Variants of an antibody Fv against a DUF2141 domain-containing protein

Our target is a DUF2141 domain-containing protein from Cyanophyceae: MGLRLRTLLLATFTTLAFACDAKAQFNGNLIVDVNGLKDRNGLLCIKIFNGSQGFPNSNDRALKRDCVKITEEPMRFVYKGLTAGNYAVAVFHDSNGDRTLNRNSAGMPTEGYGFSRNPVVKTSAPKYGEAVFLLAGANTRTVIQMKYGN

Here is the starting Fv, with each chain numbered sequentially: VH: QVQLQQSGPRLVRPSQTLSLTCAISGDSIKSKGVQWSWIRQSPSRGLEWLGRTVYLKQWQNDYAVSVKSRITVNPDTSRNQFTLQLNSVTPEDTALYYCARTSARKDGSFTDPFLYWGQGTLVTVSS VL: QSALTQPASVSGSPGQSITISCTGTSSDIGDDIGVNWYQQHPDKAPKVLLYEDSKRPSGVSSRFSGSKSGNTASLTISGLQAEDQADYHCSSVPGPEEWVFGGGTKLTVL

Folding the sequences together gives this model.
Amino acid sequence: MGLRLRTLLLATFTTLAFACDAKAQFNGNLIVDVNGLKDRNGLLCIKIFNGSQGFPNSNDRALKRDCVKITEEPMRFVYKGLTAGNYAVAVFHDSNGDRTLNRNSAGMPTEGYGFSRNPVVKTSAPKYGEAVFLLAGANTRTVIQMKYGN
Amino acid sequence: QVQLQQSGPRLVRPSQTLSLTCAISGDSIKSKGVQWSWIRQSPSRGLEWLGRTVYLKQWQNDYAVSVKSRITVNPDTSRNQFTLQLNSVTPEDTALYYCARTSARKDGSFTDPFLYWGQGTLVTVSS
Amino acid sequence: QSALTQPASVSGSPGQSITISCTGTSSDIGDDIGVNWYQQHPDKAPKVLLYEDSKRPSGVSSRFSGSKSGNTASLTISGLQAEDQADYHCSSVPGPEEWVFGGGTKLTVL
């Protein structure tokens, strides 16, 4: 009887050291300014990604997404308290207000579009790495110049 | 307390590389939530930020557009220091150079002002 | 010129209050962009007086106060003292590659 009790005590003392490696989170605000809107018709839609998966199209993979009426130039989006790290932003001008970005067969927007870092866009959407910027500061602003179709 | 000590040559010839070192005491260069920068000051341009390095999961750098093609900021964790390299200097690069650090608040939010500065190094670019 | 505009010089007598302005575009200094203020004595590194428009770091006198209205930030020094004679710089950080400074203001204490 006593030998079984000592064996139980040893087994209960092998608790894994709980490494709560919750990395210290540092945060800041993201400011997105959108210039070069052709007109104020329809909606300006934004998607914010904190990783490459689904960029630039996925609604499910976007950290933030919004569509707003165009009221000024430049249009500004403010996202407070984002975790420091790498981000990429995609915007499109939904000219008819249907909240859909129309695309051609090559996947390129047929309406106004823009991306953080303003990469050169030729025949396909940019890769995440071409649009990525670092959020590490109290406020990080990215300026997007809209482009309208070929 | 956190102290930043600068070193490096004070005279550099045109077309050469300007190299400065900022040694850190009283804190680690890998401290989370802080940013390490080089800033210069001249009578004609005033204070001018040149670039930063930040440790998050890895070292990441940002540089001012005006010098981006010529600048490198290198952290050195083994010596607890960071360096400035500015290539192909001209007399227009003559300035008082500072290293500086921001701080983070205890709640994990960043601040932008430079609360810690090195002593400054006057670098003259001349033949 | 500088992205942020400051007066080149201001003056005041001991005991007076003075205000230094800092004006820029909405992109550089607008409602969502915090303004920092530095004091710089001759041959010294700049010292933070204010950040996020009006916040003081530990050890900075409450004689220094700040405000922002529209695209203009203001540094106010009350109870002016001889040691306040220095250069004053405003600054903002609108983006990761955009750390901007004002041209500086020389304060003379008469």
């Amino acid at each position: 009887m006593g030998l079984r009790l000592r064996t139980l005590l040893l087994a209960t003392f092998t608790t894994l050291a709980f490494a709560c490696d919750a990395k210290a989170q540092f945060n800041g605000n993201l400011i997105v300014d959108v210039n070069g809107l052709k007109d104020r018709n329809g909606l300006l839609c934004i998607k914010i990604f904190n990783g490459s998966q689904g960029f630039p199209n996925s609604n499910d993979r976007a950290l933030k997404r919004d569509c707003v009426k165009i009221t000024e130039e430049p249009m500004r989006f403010v996202y407070k308290g984002l975790t420091a790290g790498n981000y990429a932003v995609a915007v499109f001008h939904d000219s008819n207000g249907d909240r859909t970005l129309n695309r051609n067969s090559a996947g390129m927007p047929t309406e106004g579009y823009g991306f953080s870092r303003n990469p050169v866009v030729k025949t396909s959407a940019p890769k995440y790495g071409e649009a990525v910027f670092l959020l590490a500061g109290a406020n990080t602003r990215t300026v997007i110049q809209m482009k309208y179709g070929n | 307390q956190v102290q930043l000590q600068q070193s490096g040559p004070r005279l550099v010839r045109p077309s050469q590389t300007l190299s400065l070192t900022c040694a850190i005491s009283g804190d680690s260069i890998k401290s989370k939530g802080v940013q390490w920068s080089w800033i210069r000051q001249s009578p004609s341009r005033g204070l001018e930020w040149l670039g930063r390095t930040v440790y998050l999961k890895q070292w990441q750098n940002d540089y001012a557009v005006s010098v981006k093609s010529r600048i490198t900021v290198n952290p050195d964790t083994s010596r607890n220091q960071f360096t400035l390299q500015l290539n192909s200097v001209t007399p227009e690069d003559t300035a008082l150079y500072y290293c500086a650090r921001t701080s983070a608040r205890k709640d994990g939010s960043f601040t932008d002002p430079f609360l810690y500065w090195g002593q400054g190094t006057l670098v003259t670019v001349s033949s | 010129q500088s992205a942020l505009t400051q007066p080149a010089s201001v003056s005041g007598s001991p005991g007076q209050s003075i205000t230094i302005s800092c004006t820029g575009t909405s992109s550089d200094i607008g409602d969502d962009i915090g303004v920092n203020w530095y004091q710089q004595h001759p041959d010294k590194a700049p010292k933070v007086l204010l950040y996020e428009d009006s916040k003081r770091p530990s050890g900075v006198s409450s004689r220094f106060s700040g405000s922002k209205s529209g695209n203009t930030a203001s540094l106010t020094i009350s109870g002016l003292q001889a040691e306040d004679q220095a250069d004053y710089h405003c600054s903002s950080v609108p983006g990761p590659e955009e750390w901007v400074f004002g041209g500086g203001t020389k304060l003379t204490v008469l």

The structures and binding effects are all computed, and none has been tested by experiment.

We begin with light P94A in CDR-L3, where the proline rests against target R141 and shares a backbone hydrogen bond with it. This change improves predicted affinity, so the variant becomes our parent sequence, the one we build on. Alanine still hydrogen-bonds to R141 through its backbone, while its neighbors rearrange. Light D28 replaces light E98 as R141's salt-bridge partner, light S27 gains a hydrogen bond to target R76, and light P96 and E97 let go of target T140 and R117. Removing the rigid proline ring may let the loop settle more comfortably.

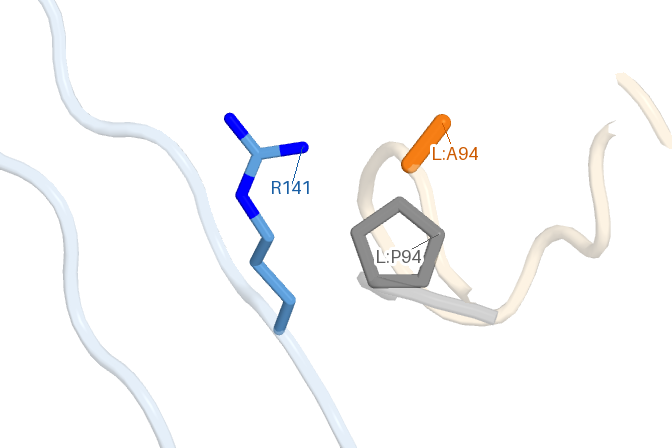
Light P94A beside target R141, with the old binder laid onto the new pose, the old side chain gray, the new one orange and the target blue. In every panel, a dashed line is a polar contact in that particular model; the discussion ignores those that don't recur across predictions.

Next comes heavy F110Y + light E98D. The phenylalanine, in CDR-H3, lies against target F26, N27, A84 and A136 through A138, with a backbone hydrogen bond to N27. The glutamate, in CDR-L3, now has no steady partner on the target. Once the pair is introduced, the Fv is predicted to bind more tightly, and both changes join the parent sequence. Tyrosine keeps the ring's contacts, aspartate stays off the target, and light E97 regains its salt bridge to target R117. The added hydroxyl or the restored bridge could be helping, but this variant cannot separate them.

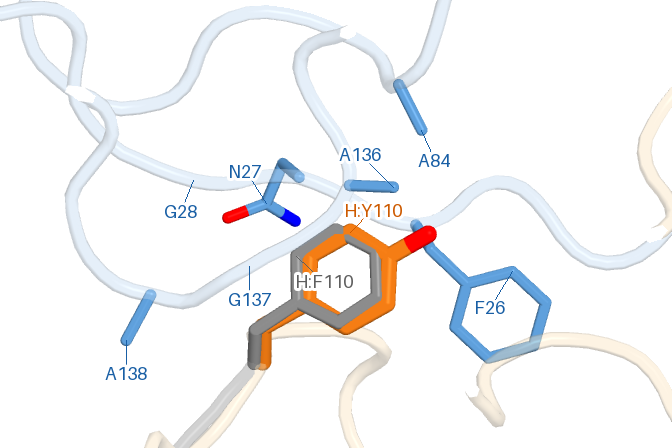
Heavy F110Y among target F26, N27, G28, A84 and A136 through A138.

Heavy L56S replaces a CDR-H2 leucine that leans on target A84. The modeled variant binds about as well as the parent sequence, so we keep leucine. Serine makes no lasting contact, heavy R52 loses its hydrogen bond to target A136, and light G95 gains a backbone bond to target R141. Either the leucine contributes little, or these shifts offset one another.

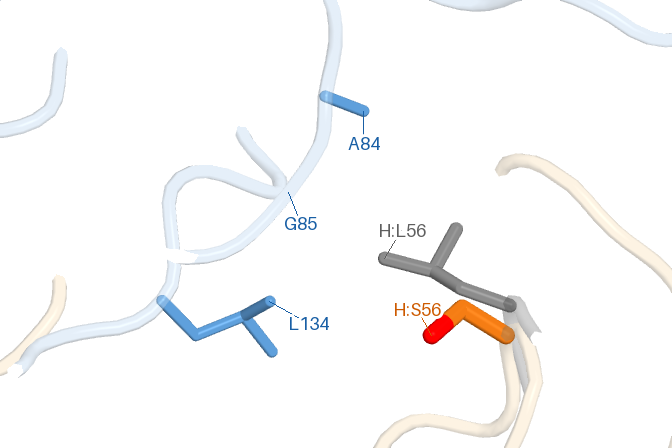
Heavy L56S near target A84, G85 and L134.

Now consider heavy S109K + light P96V. The serine, in CDR-H3, only grazes target N27, while the proline, in CDR-L3, sits against target T140. Together these changes greatly weaken predicted affinity, and neither is kept. Lysine finds no steady partner, valine meets target F133 instead, and heavy Y110 loses its backbone bond to target N27. That loss suggests a displaced CDR-H3, although either change could be responsible.

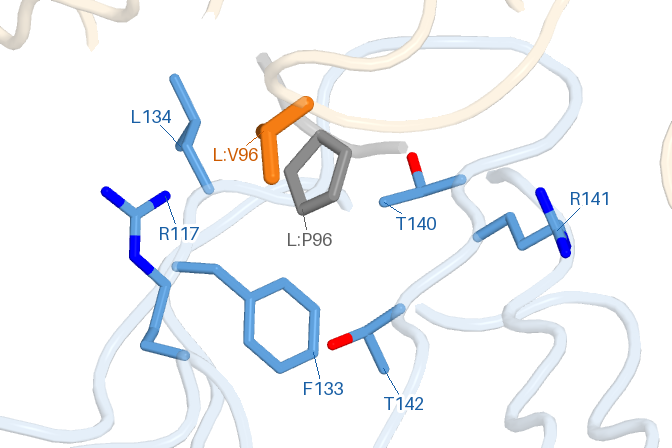
Light P96V with target R117, F133, L134 and T140 through T142.

Heavy D107G removes a CDR-H3 side chain at a position that just brushes target N27. With glycine there, we get a far weaker predicted binder, and the parent sequence stands. No reliable bound arrangement emerges, so contacts cannot explain the drop. Perhaps the aspartate helps hold the loop in shape.

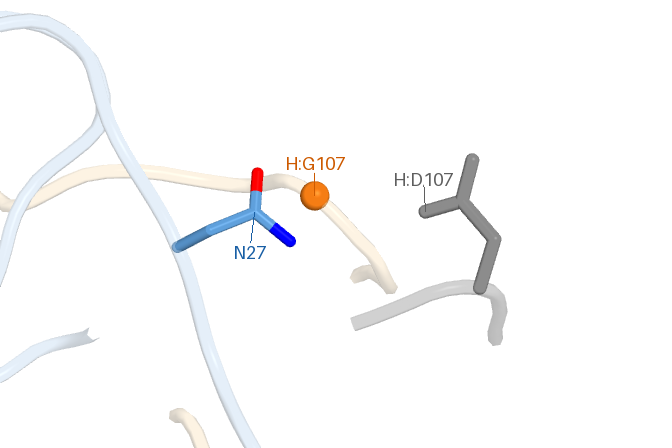
Heavy D107G near target N27, with the variant laid onto the parent's pose.

In heavy Y110S + light V93Q, we change the CDR-H3 ring lying between target F26, N27, A84 and the A136 loop, along with a CDR-L3 valine that touches target N139. This Fv is expected to bind much more loosely, and we set it aside. It cannot be placed on the target with confidence. Serine probably leaves the ring's space empty, and the longer, polar glutamine may fit poorly, but we cannot apportion the damage.

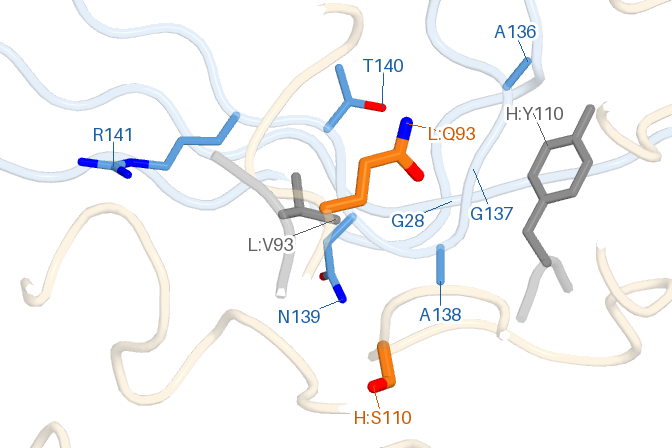
Heavy Y110S + light V93Q laid onto the parent's pose, with target G28 and A136 through R141.

Take heavy V54F + light I33E. The valine, in CDR-H2, contacts target L134 and A136, and the isoleucine, in CDR-L1, contacts target I31. The pair sharply lowers predicted affinity and is not carried forward. The binding position is again uncertain. A bulky ring might crowd one nonpolar contact, or a charge might be costly to bury at the other.

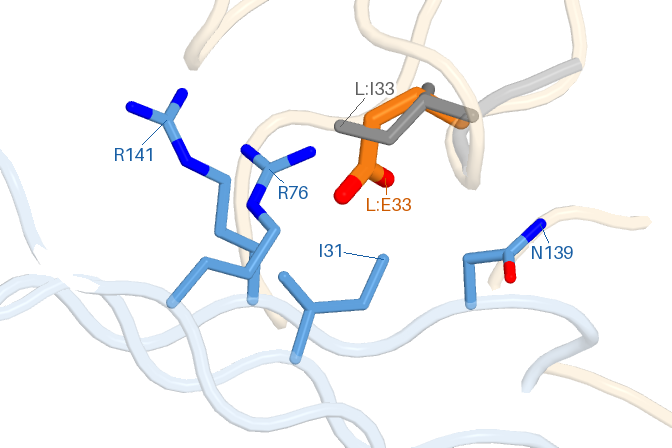
Light I33E laid onto the parent's pose, with target I31, R76, N139 and R141.

Heavy R52M changes a CDR-H2 arginine that presses on target A136 and hydrogen-bonds to its backbone. Once methionine is introduced, the Fv becomes a weaker binder in the model, so arginine stays. Methionine only skims target L134 and A136, while light D32 picks up packing against target R76. Remember that the hydrogen bond also vanishes with heavy L56S, at no clear cost. Arginine's value may therefore lie in its packing and bonding together.

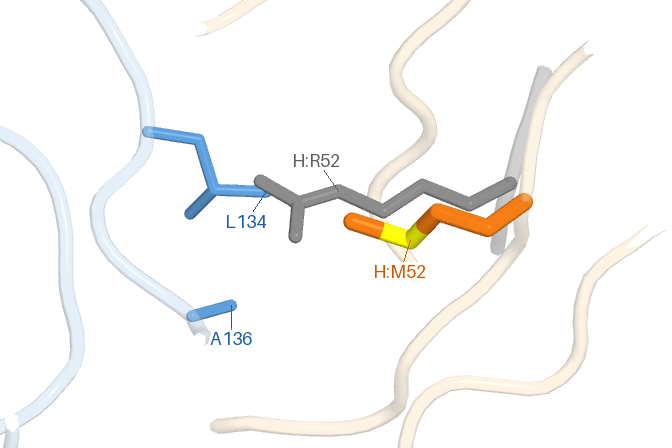
Heavy R52M beside target L134 and A136.

Back in CDR-L3, light G95D puts an acid where glycine lightly touches target R141. The variant is predicted to hold the target far more loosely, and we retain glycine. There is no dependable pose to inspect. Despite the positive charge nearby, the loop may need glycine's small size or its unusual backbone freedom.

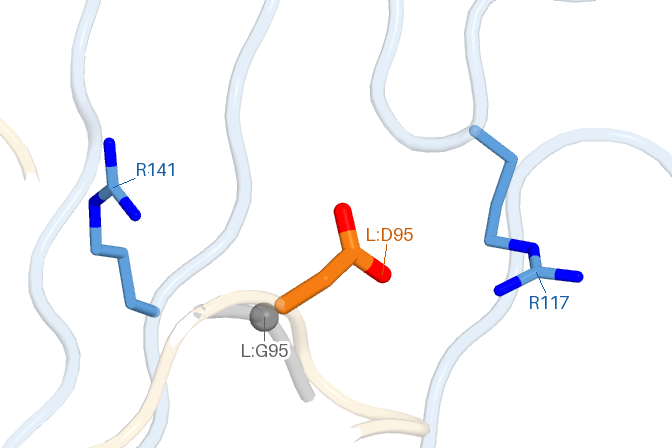
Light G95D with target R117 and R141.

Heavy D107L returns us to the CDR-H3 aspartate at the edge of target N27, this time with a nonpolar replacement. The change severely weakens computed affinity, leaving the parent sequence as it is. Here too, no convincing complex forms. Since flexible glycine and bulky leucine both fare badly, the likely requirement is aspartate's own charge or hydrogen bonding, possibly within the antibody.

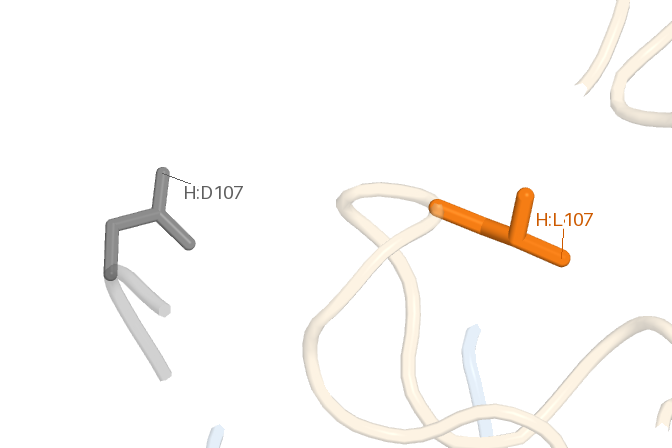
Heavy D107L laid onto the parent's pose, with no target residue close enough to draw.

Over in CDR-H1, heavy Q35I replaces a glutamine that hydrogen-bonds to the backbone of target A136. With isoleucine in place, the Fv becomes a tighter predicted binder, and this is our new parent sequence. Isoleucine gives up the bond and nestles against A136 instead. A polar group must shed water to bind, so a nonpolar fit against this alanine may be the better bargain.

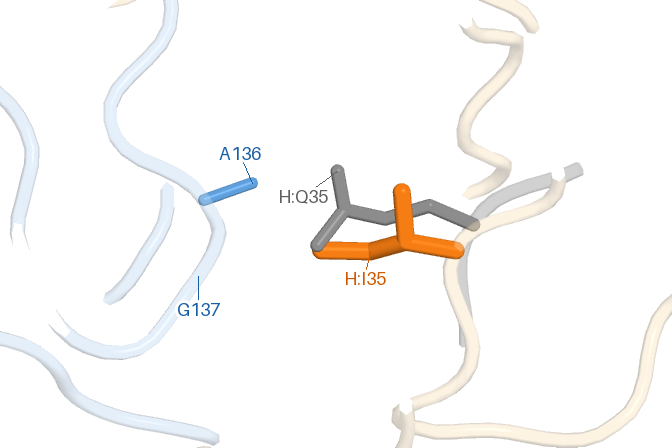
Heavy Q35I beside target A136 and G137.

Heavy Y110F takes the hydroxyl off the CDR-H3 ring that contacts target F26, N27, A84 and A136 through A138. The modeled Fv binds more loosely, so tyrosine remains. Phenylalanine preserves most contacts, including the backbone bond, but loses target A138. Heavy V54 also leaves target L134, while light D32 gains contact with target I31. This variant isolates the hydroxyl, which may help seat the ring, and suggests that tyrosine contributes to the earlier paired gain.

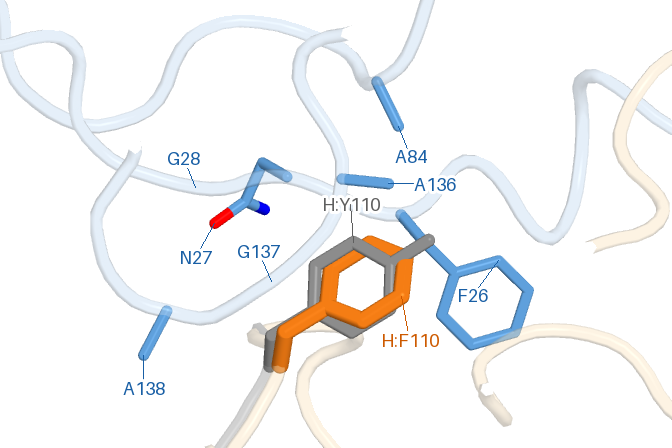
Heavy Y110F among target F26, N27, G28, A84 and A136 through A138.

Heavy Q60I alters a CDR-H2 glutamine that hydrogen-bonds to target N86 and rests on target L134. This change greatly reduces predicted affinity, and we keep glutamine. Isoleucine still touches L134 but cannot make the bond, and heavy I35 and V54 lose their packing on target A136 and L134, respectively. Compare heavy position 35, where the same swap helps. Here the partner is a polar side chain, and bonding to it probably keeps the neighboring contacts aligned.

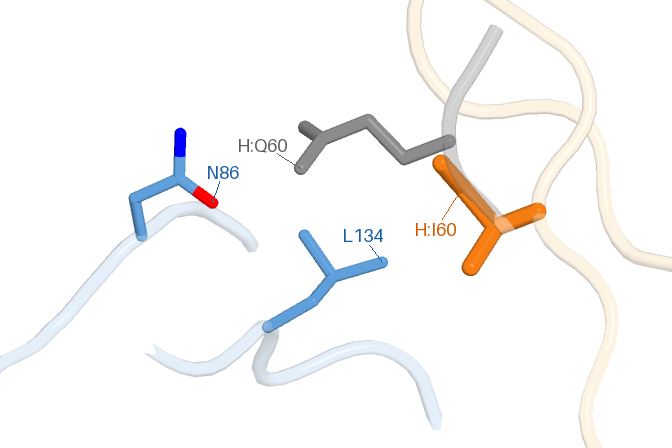
Heavy Q60I with target N86 and L134.

Heavy G33Y adds a large ring in CDR-H1, where glycine makes glancing contact with target F26. Once it is introduced, predicted binding is weaker, so glycine stays. Tyrosine merely brushes target A24. Although heavy R52 gains a bond to the backbone of target L134, heavy K32 and A104 come away from target F26, and heavy I35 from target A136. The added bulk seems to push its neighbors out of place.

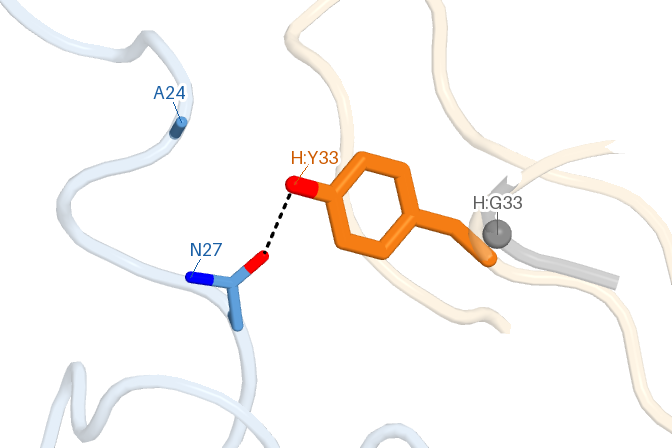
Heavy G33Y near target A24 and N27, with the old binder laid onto the new pose.

The best design of the series thus carries heavy Q35I + heavy F110Y + light P94A + light E98D. It is predicted to bind far better than the start, with moderate confidence in the modeled interface.

Its sequence is: VH: QVQLQQSGPRLVRPSQTLSLTCAISGDSIKSKGVIWSWIRQSPSRGLEWLGRTVYLKQWQNDYAVSVKSRITVNPDTSRNQFTLQLNSVTPEDTALYYCARTSARKDGSYTDPFLYWGQGTLVTVSS VL: QSALTQPASVSGSPGQSITISCTGTSSDIGDDIGVNWYQQHPDKAPKVLLYEDSKRPSGVSSRFSGSKSGNTASLTISGLQAEDQADYHCSSVAGPEDWVFGGGTKLTVL

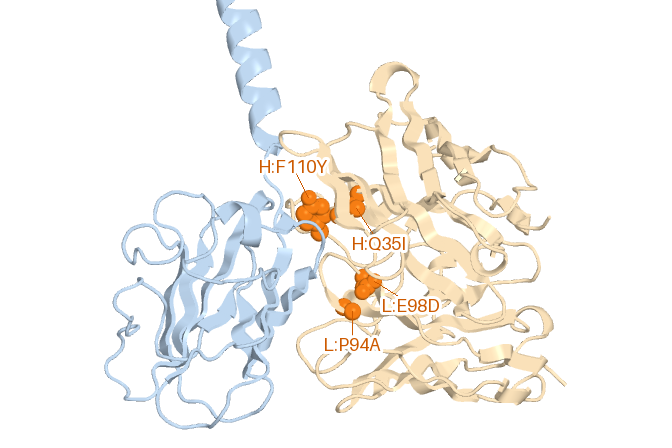
The whole final complex, with the target pale blue, the binder pale orange and side chains that differ from the start as orange spheres.

So what does this target want? The predictions favor an aromatic ring at heavy 110, preferably tyrosine, spanning target F26, N27, A84 and the A136 loop. Around target A136, they favor nonpolar isoleucine at heavy 35 and arginine at heavy 52, with glutamine at heavy 60 to hydrogen-bond to target N86. On the light chain, they prefer alanine to proline at 94. The best model also pairs acidic light D32 and E97 with target R76 and R117, and nonpolar heavy V54 and light I33 with target L134 and I31, though none of these is tested alone.

Heavy 56 tolerates serine, but the predictions argue against a large ring at heavy G33, an acid at light G95, or the loss of heavy D107. Those residues hardly touch the target, yet they may shape the loops that do.